# A minibinder along a strand edge of Oceanithermus phosphohistidine phosphatase

A tryptophan lies among leucine, valine and alanine side chains on the surface of the phosphohistidine phosphatase from Oceanithermus, next to a strand whose backbone is open for pairing. A 92-residue minibinder lays its first strand along that edge and its second helix across the neighbouring side chains.

Target sequence: MHLIRHARAQPRREGLPDGERALTAAGEAQAERLRAALERLEVRYALLWTSPLLRARQTADHLAPLAEVVAEEPALAGGWGPELLERLLVRGKTVAVVAHEPELSRVAAELLAGDPERAATFAFKKSGLLALRMRTGGAELRYLLTPGVLRRLL

Starting binder: SVDEKLYEDLKKLARELEEDLGVTVRFFPRNVLPTAGRTFEVLKNILDRKEGVEVEVKKGKDSVELRIKTPRKKYRFKVNFKSKSWEYEVEG

Computed backbone of the complex, before any changes:
Amino acid sequence: MHLIRHARAQPRREGLPDGERALTAAGEAQAERLRAALERLEVRYALLWTSPLLRARQTADHLAPLAEVVAEEPALAGGWGPELLERLLVRGKTVAVVAHEPELSRVAAELLAGDPERAATFAFKKSGLLALRMRTGGAELRYLLTPGVLRRLL
Amino acid sequence: SVDEKLYEDLKKLARELEEDLGVTVRFFPRNVLPTAGRTFEVLKNILDRKEGVEVEVKKGKDSVELRIKTPRKKYRFKVNFKSKSWEYEVEG
């Protein structure tokens, strides 16, 4: 399973609903760079899950060429825990999840370190990707991709 | 091409599932015919979460069939890999 934070979006401001905050030009470039890196790694998804919020959907749109199916999961908008990720798995297949902080780092800390209070240690960069192998009672870290690393390698 | 026409019917299925169940899914237009079995298993995984929805994926020697029953409608999508043909039907 890949956990992905949406790319850089417009800042919060008066009169702009949170769910309608779109990716910036920098955010579009981040998402496209992530897609290119994943393609070079020969990553393919049976299913790409996204939060229904615009910034997550737009990030997922950049990654869609890597996926057979893209689906929205309303619960990814907020307030979810590791049990949601268990429900989003496809047996024997790689899936991706595009979502938000603070849930991403809290769930990563719980799965990898057994303690959601260590979320700051697992803080996601925008367009950052954490590759996990899901296991009973936790997960194994496979790799971490950050926009800073990808810019230097691509 | 067969993949383009099959993809159009998958898009129809996606639109009808959104109208019926509020589920939002999109398919990628590449290699649709050879991946139909995986696509249907993935759809089953998504739809099994919905209350009142029954989903079956039936695998034949040269075919795969998706059947969906909701409180309002019945859907059937069958792909034959040997004849490179498909059927999409909705009732209700």

All structures and binding effects here are computed, and it would take experiments to confirm them. Each variant is made from the best design so far, called the parent, and is judged against it.

## The strand and the loop that follows

The first variant changes binder phenylalanine 28 to tryptophan, and predicted binding is essentially unchanged. Both rings, in the loop after the first strand, rest against target Ala64 and Pro65, although the tryptophan loses a main-chain hydrogen bond to target Glu68. The larger ring finds no new partner, and the parent keeps phenylalanine.

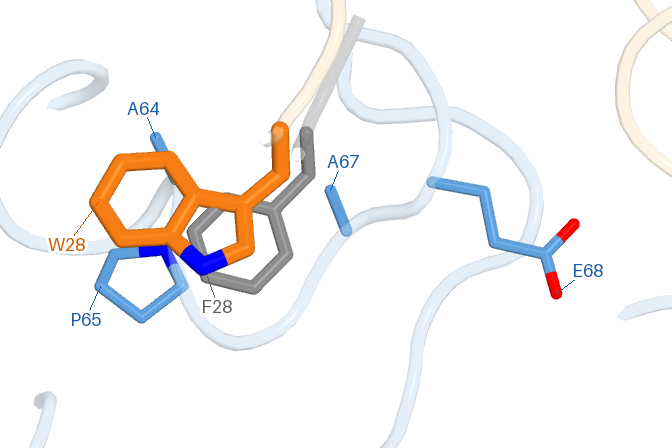
Phenylalanine 28 to tryptophan, with the old side chain in gray, the new one in orange and target Ala64, Pro65, Ala67 and Glu68 in blue. Dashes in these pictures mark polar contacts in a single prediction; the description keeps to bonds found in a majority of the models.

Mutating threonine 35 to asparagine, in the binder's second helix, also leaves predicted binding about level. Threonine only grazes target Glu68, whereas asparagine lies against it and forms a hydrogen bond. Such a bond may do little more than replace one to water. Thr35 stays.

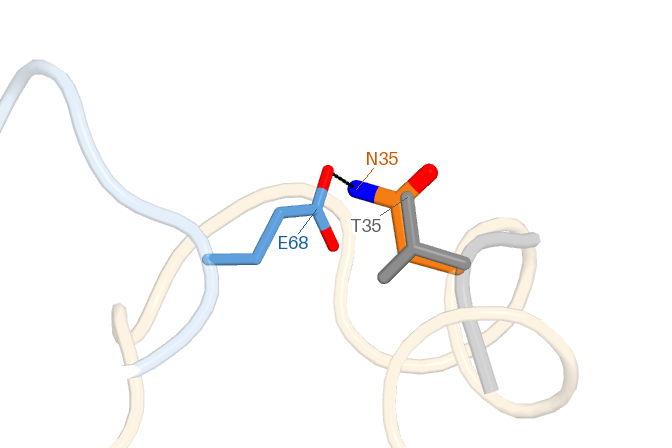
Threonine 35 to asparagine, beside target Glu68.

With threonine 24 changed to valine, in the binder's first strand, predicted binding is improved, and this variant becomes the parent. Either residue touches target Glu72 and pairs with its backbone. The differences lie further along: binder Val25 gains contact with target Val69, while binder Phe28 loses its main-chain bond to Glu68. Valine has a methyl in place of threonine's hydroxyl and is well suited to strands, so it may seat this segment better.

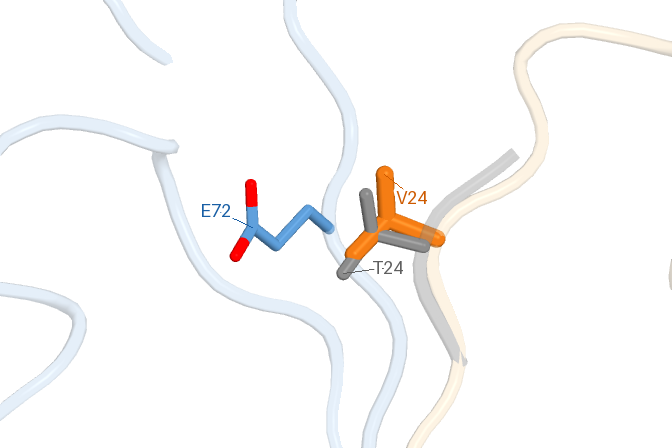
Threonine 24 to valine, next to target Glu72.

Changing binder phenylalanine 28 to serine makes the design far more likely to bind, by the model. In the parent the ring touches target Pro65. Serine instead lies against target Glu68 and restores the main-chain bond to it, while binder Arg30 settles against Pro65. That bond has already been lost without apparent harm, so the likelier explanation is that a small polar residue lets the whole loop fit better. Ser28 is carried forward.

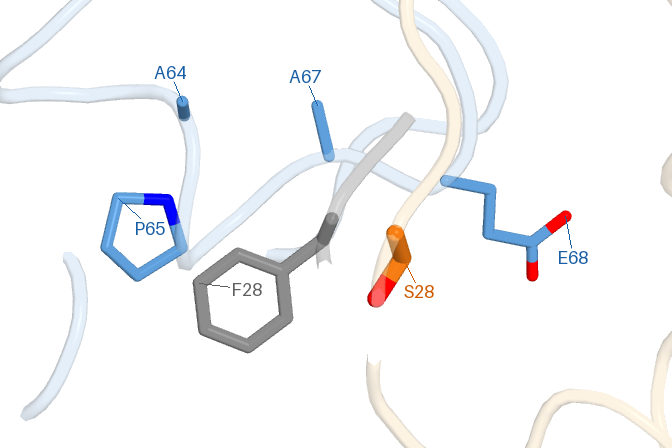
Phenylalanine 28 to serine, with target Ala64, Pro65, Ala67 and Glu68.

Next door on the binder strand, phenylalanine 27 to leucine reduces predicted binding. Both side chains contact target Val69, so the partners alone do not explain the loss. The ring may fill the space more fully or support the binder's own fold, and it is retained.

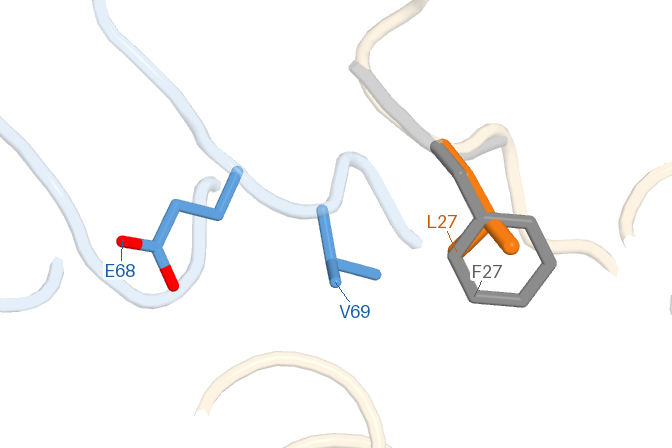
Phenylalanine 27 to leucine, near target Glu68 and Val69.

## The helix face and the adjoining strand

Replacing arginine 38 with lysine, in the binder's second helix, makes no appreciable difference to predicted binding. Arginine forms a salt bridge with target Glu68 but also sits near the positive charge of target Lys93. Lysine gives up both interactions and touches target Ala46 and Glu68, while binder Thr35 gains a hydrogen bond to Glu68. These changes plausibly cancel, and Arg38 remains.

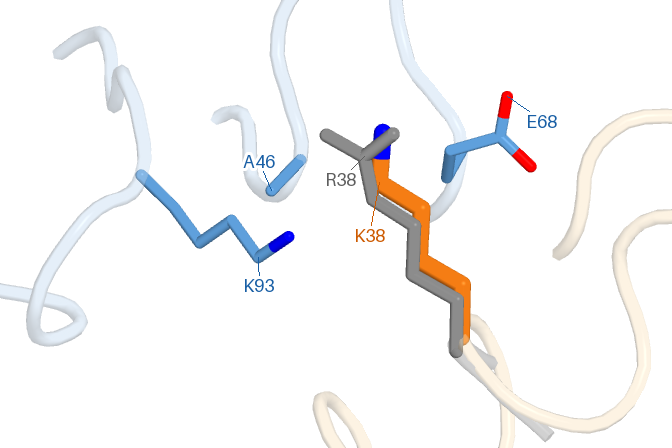
Arginine 38 to lysine, among target Ala46, Glu68 and Lys93.

When binder valine 25 becomes tryptophan, predicted binding is sharply reduced. The indole touches target Val69 as well as Ala71, the valine's steadier partner, but binder Arg30 loses its hydrogen bond to the backbone of target Pro65. So much bulk within the paired strand probably displaces the loop beyond it. The parent keeps Val25.

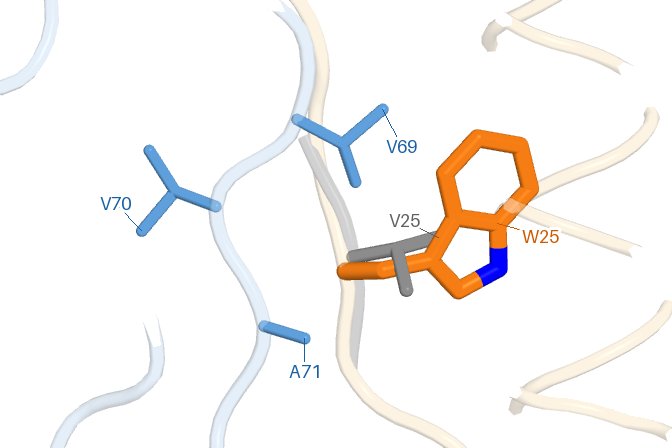
Valine 25 to tryptophan, against target Val69, Val70 and Ala71.

The variant taking asparagine 45 to histidine is about as likely to bind as the parent, by the model. From the binder helix, asparagine only brushes target Leu89 and Val90. Histidine hydrogen-bonds to the Leu89 backbone and leans on Val90, but these added contacts bring no evident benefit, and the mutation is set aside.

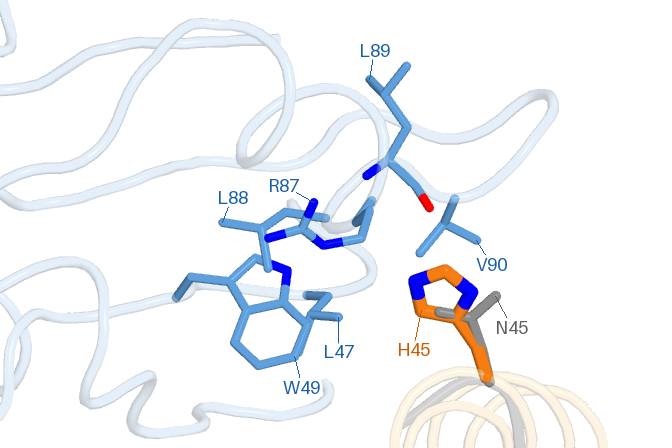
Asparagine 45 to histidine, with target Trp49, Leu89, Val90 and their neighbours.

## The two ends of the strand pairing

Binder serine 28 to leucine greatly reduces predicted binding. Leucine touches target Pro65, as phenylalanine does, and gives up serine's contact and main-chain bond with target Glu68. Binder Arg30 also loses its packing and its hydrogen bond at Pro65. This supports the idea that a bulky hydrophobic side chain holds the loop in a poorer position, and Ser28 stays.

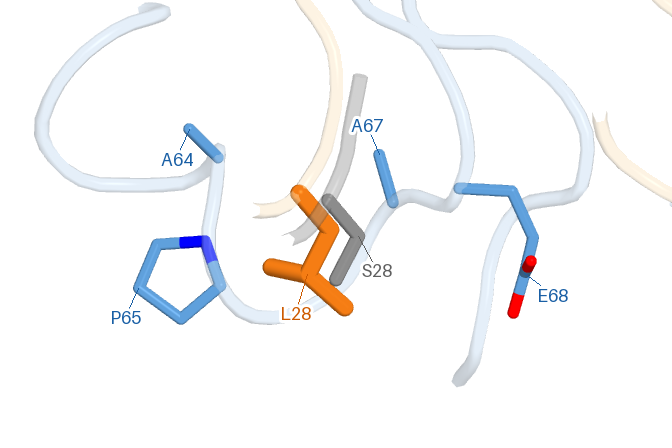
Serine 28 to leucine, beside target Ala64, Pro65, Ala67 and Glu68.

At the other end, binder valine 24 to leucine makes the design less likely to bind, by the model, and is not kept. The backbone pairing and contact with target Glu72 persist, so the cause is not visible in the contacts. Leucine branches further from the backbone than valine does, and may favor the strand conformation less.

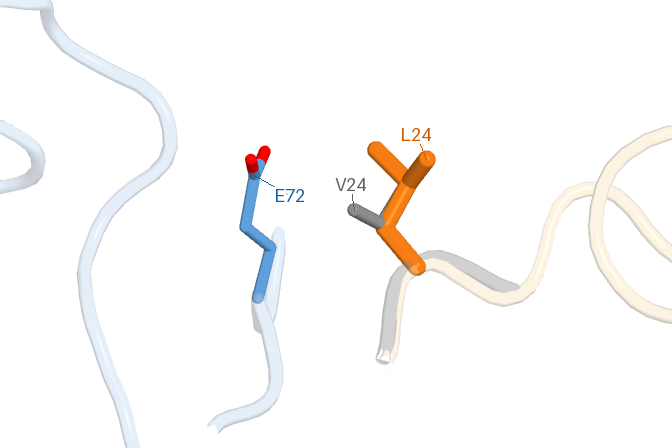
Valine 24 to leucine, alongside target Glu72.

One variant combines three binder mutations, valine 24 to histidine, serine 28 to glutamine and arginine 38 to lysine, and its predicted binding is much reduced. His24 preserves the contacts with target Glu72. Gln28 keeps the main-chain bond to target Glu68 and bonds to the Pro65 backbone, but no longer packs against Glu68. Lys38 lacks the salt bridge, and binder Arg30 loses its hold on Pro65. Lysine alone is neutral, which casts suspicion on positions 24 and 28, but their effects cannot be separated. None of the three is adopted.

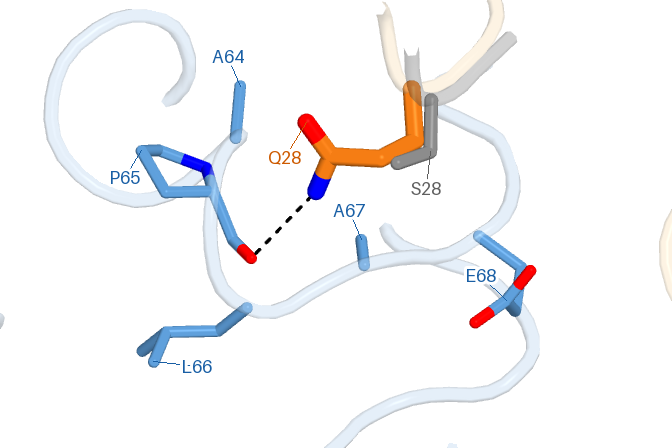
Serine 28 to glutamine, with the target stretch from Ala64 to Glu68.

## The helix over the hydrophobic patch

Shortening binder isoleucine 46 to alanine causes a large drop in predicted binding. Isoleucine spans target Leu47 and Trp49, whereas alanine reaches only the tryptophan. A new contact between binder Arg49 and target Arg87 does not make up for what is probably a gap in the hydrophobic packing. Ile46 is retained.

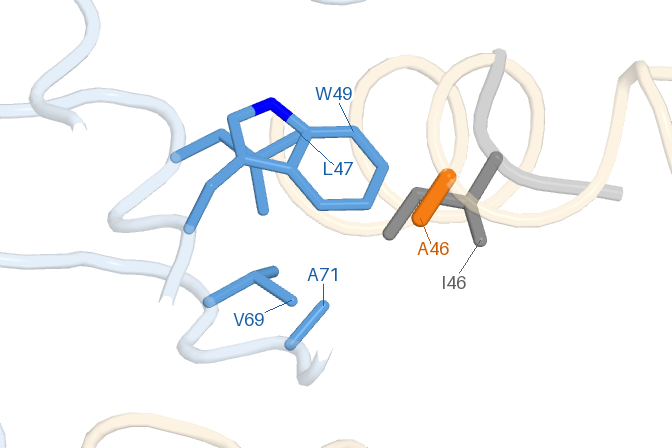
Isoleucine 46 to alanine, over target Leu47, Trp49, Val69 and Ala71.

Predicted binding holds steady when binder arginine 38 becomes asparagine. The salt bridge to target Glu68 gives way to hydrogen bonds with both Glu68 and Lys93. A neutral amide can serve either charge, and apparently does about as well here as a basic side chain. The parent stays as it is.

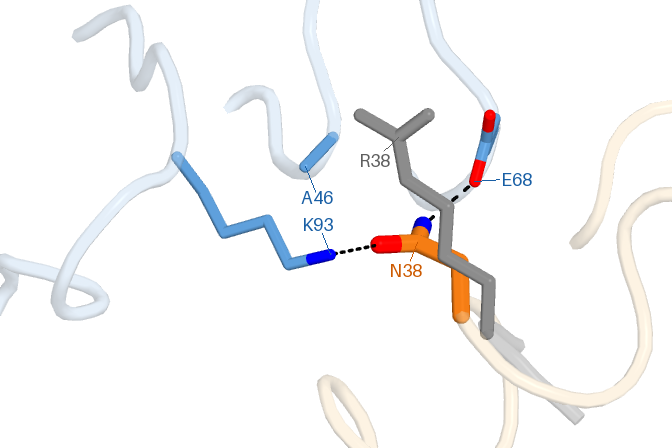
Arginine 38 to asparagine, near target Ala46, Glu68 and Lys93.

A turn along the binder helix, valine 42 to phenylalanine leaves the design far less likely to bind, by the model. Valine contacts target Leu47 and Val69. The ring adds target Ala46, Glu68 and Val90, and binder Ile46 now reaches target Ala71. Touching more residues need not mean fitting better: the rigid ring may crowd the site or shift the helix. The mutation is dropped.

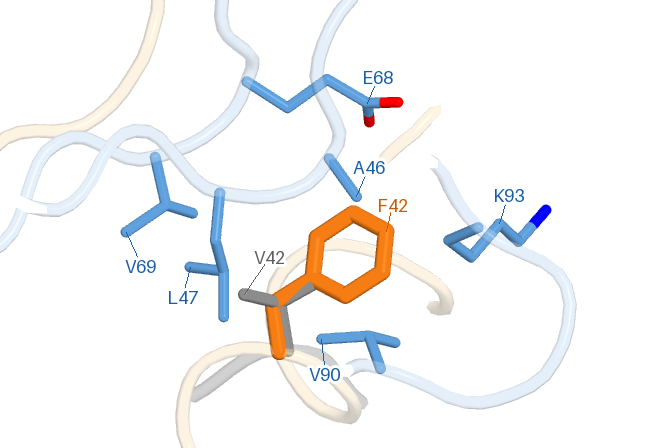
Valine 42 to phenylalanine, among target Ala46, Leu47, Glu68, Val69, Val90 and Lys93.

## Across the strand, loop and helix

With binder valine 24 changed to isoleucine, predicted binding is about the same, and valine stays. The contacts with target Glu72 are again preserved. Isoleucine matches valine while leucine and threonine fall short, which suggests a preference for side chains that are both nonpolar and branched at the beta carbon.

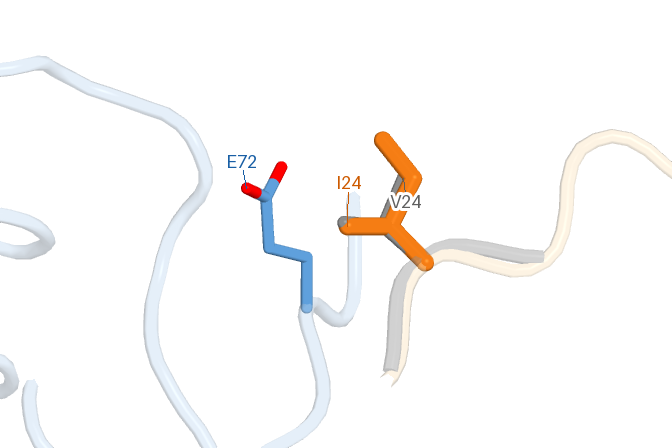
Valine 24 to isoleucine, beside target Glu72.

Together, the binder mutations serine 28 to asparagine, valine 42 to leucine and lysine 74 to serine improve predicted binding, and all three pass into the parent. Asn28 keeps serine's interactions with target Glu68 and adds hydrogen bonds to the backbone of Pro65 and Ala67, although binder Arg30 lets go of Pro65. Leu42 extends beyond target Leu47 and Val69 to Ala46, Glu68 and Val90. These are the residues phenylalanine reaches, but a smaller, more flexible side chain may meet them with less strain. Position 74, on the binder's fourth strand, has no lasting contact with the target before or after. No variant isolates these mutations, so the gain belongs to the set.

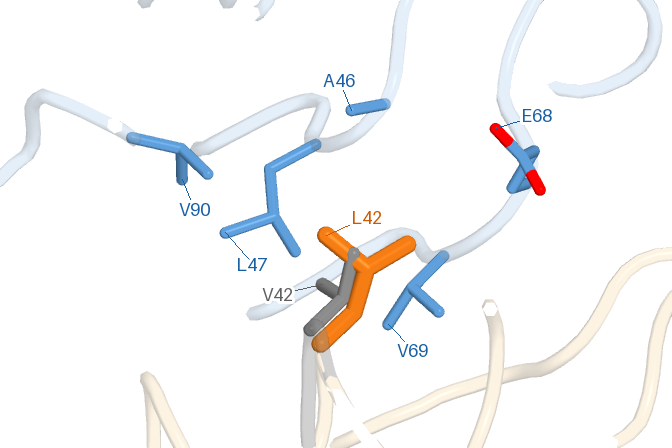
Valine 42 to leucine, with target Ala46, Leu47, Glu68, Val69 and Val90.

Changing arginine 49 to valine in the binder helix reduces predicted binding, so Arg49 is kept. In this parent the arginine only skims target Trp49, Arg87 and Leu88, and valine makes no persistent contact. Such light contacts hardly explain the loss, and valine's poorer fit to a helix may contribute.

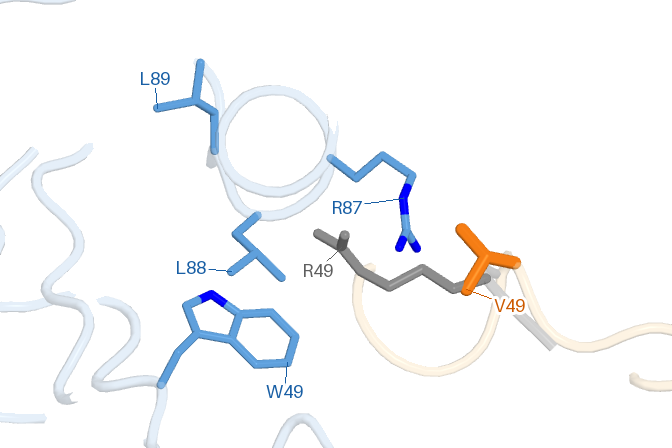
Arginine 49 to valine, near target Trp49, Arg87, Leu88 and Leu89.

## The interface as a whole

The best design carries Val24, Asn28, Leu42 and Ser74. Its predicted binding is much improved over the start, and its interface is modelled with confidence.

Final binder: SVDEKLYEDLKKLARELEEDLGVVVRFNPRNVLPTAGRTFELLKNILDRKEGVEVEVKKGKDSVELRIKTPRKSYRFKVNFKSKSWEYEVEG

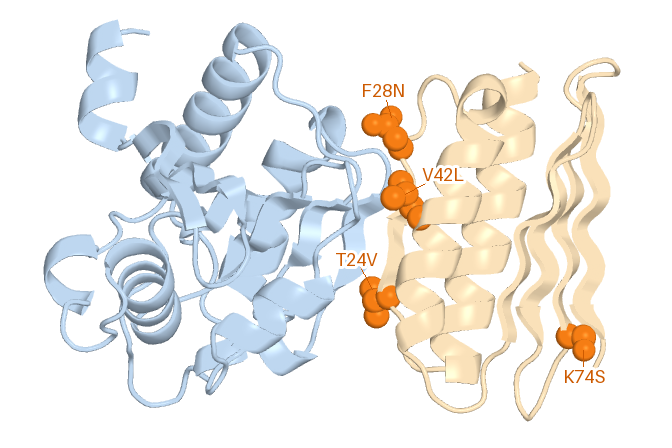
The whole final complex, with the target in pale blue, the binder in pale orange and the side chains that differ from the start as orange spheres.

The predictions favor a binder whose backbone pairs with target Glu72, Val70 and Glu68 through positions 24, 26 and 28. Along that stretch they prefer valine or isoleucine at 24, a compact valine over tryptophan at 25, and phenylalanine over leucine at 27. Binder Arg26 adds a salt bridge to target Asp61, though no variant tests it. At 28 they favor a small polar residue, either serine or, in the combination tried, asparagine, over a bulky hydrophobic one.

On the binder helix, the predictions favor medium-sized aliphatic side chains: valine or, in that same combination, leucine at 42 against target Leu47 and Val69, and isoleucine at 46 against target Leu47 and Trp49. Arginine is preferred to valine at 49, while positions 35, 38 and 45 tolerate the polar replacements tried. The changes to avoid, by the model, are a large ring at 25 or 42, hydrophobic bulk at 28, and a side chain at 46 too short to cover the patch beside the target's tryptophan.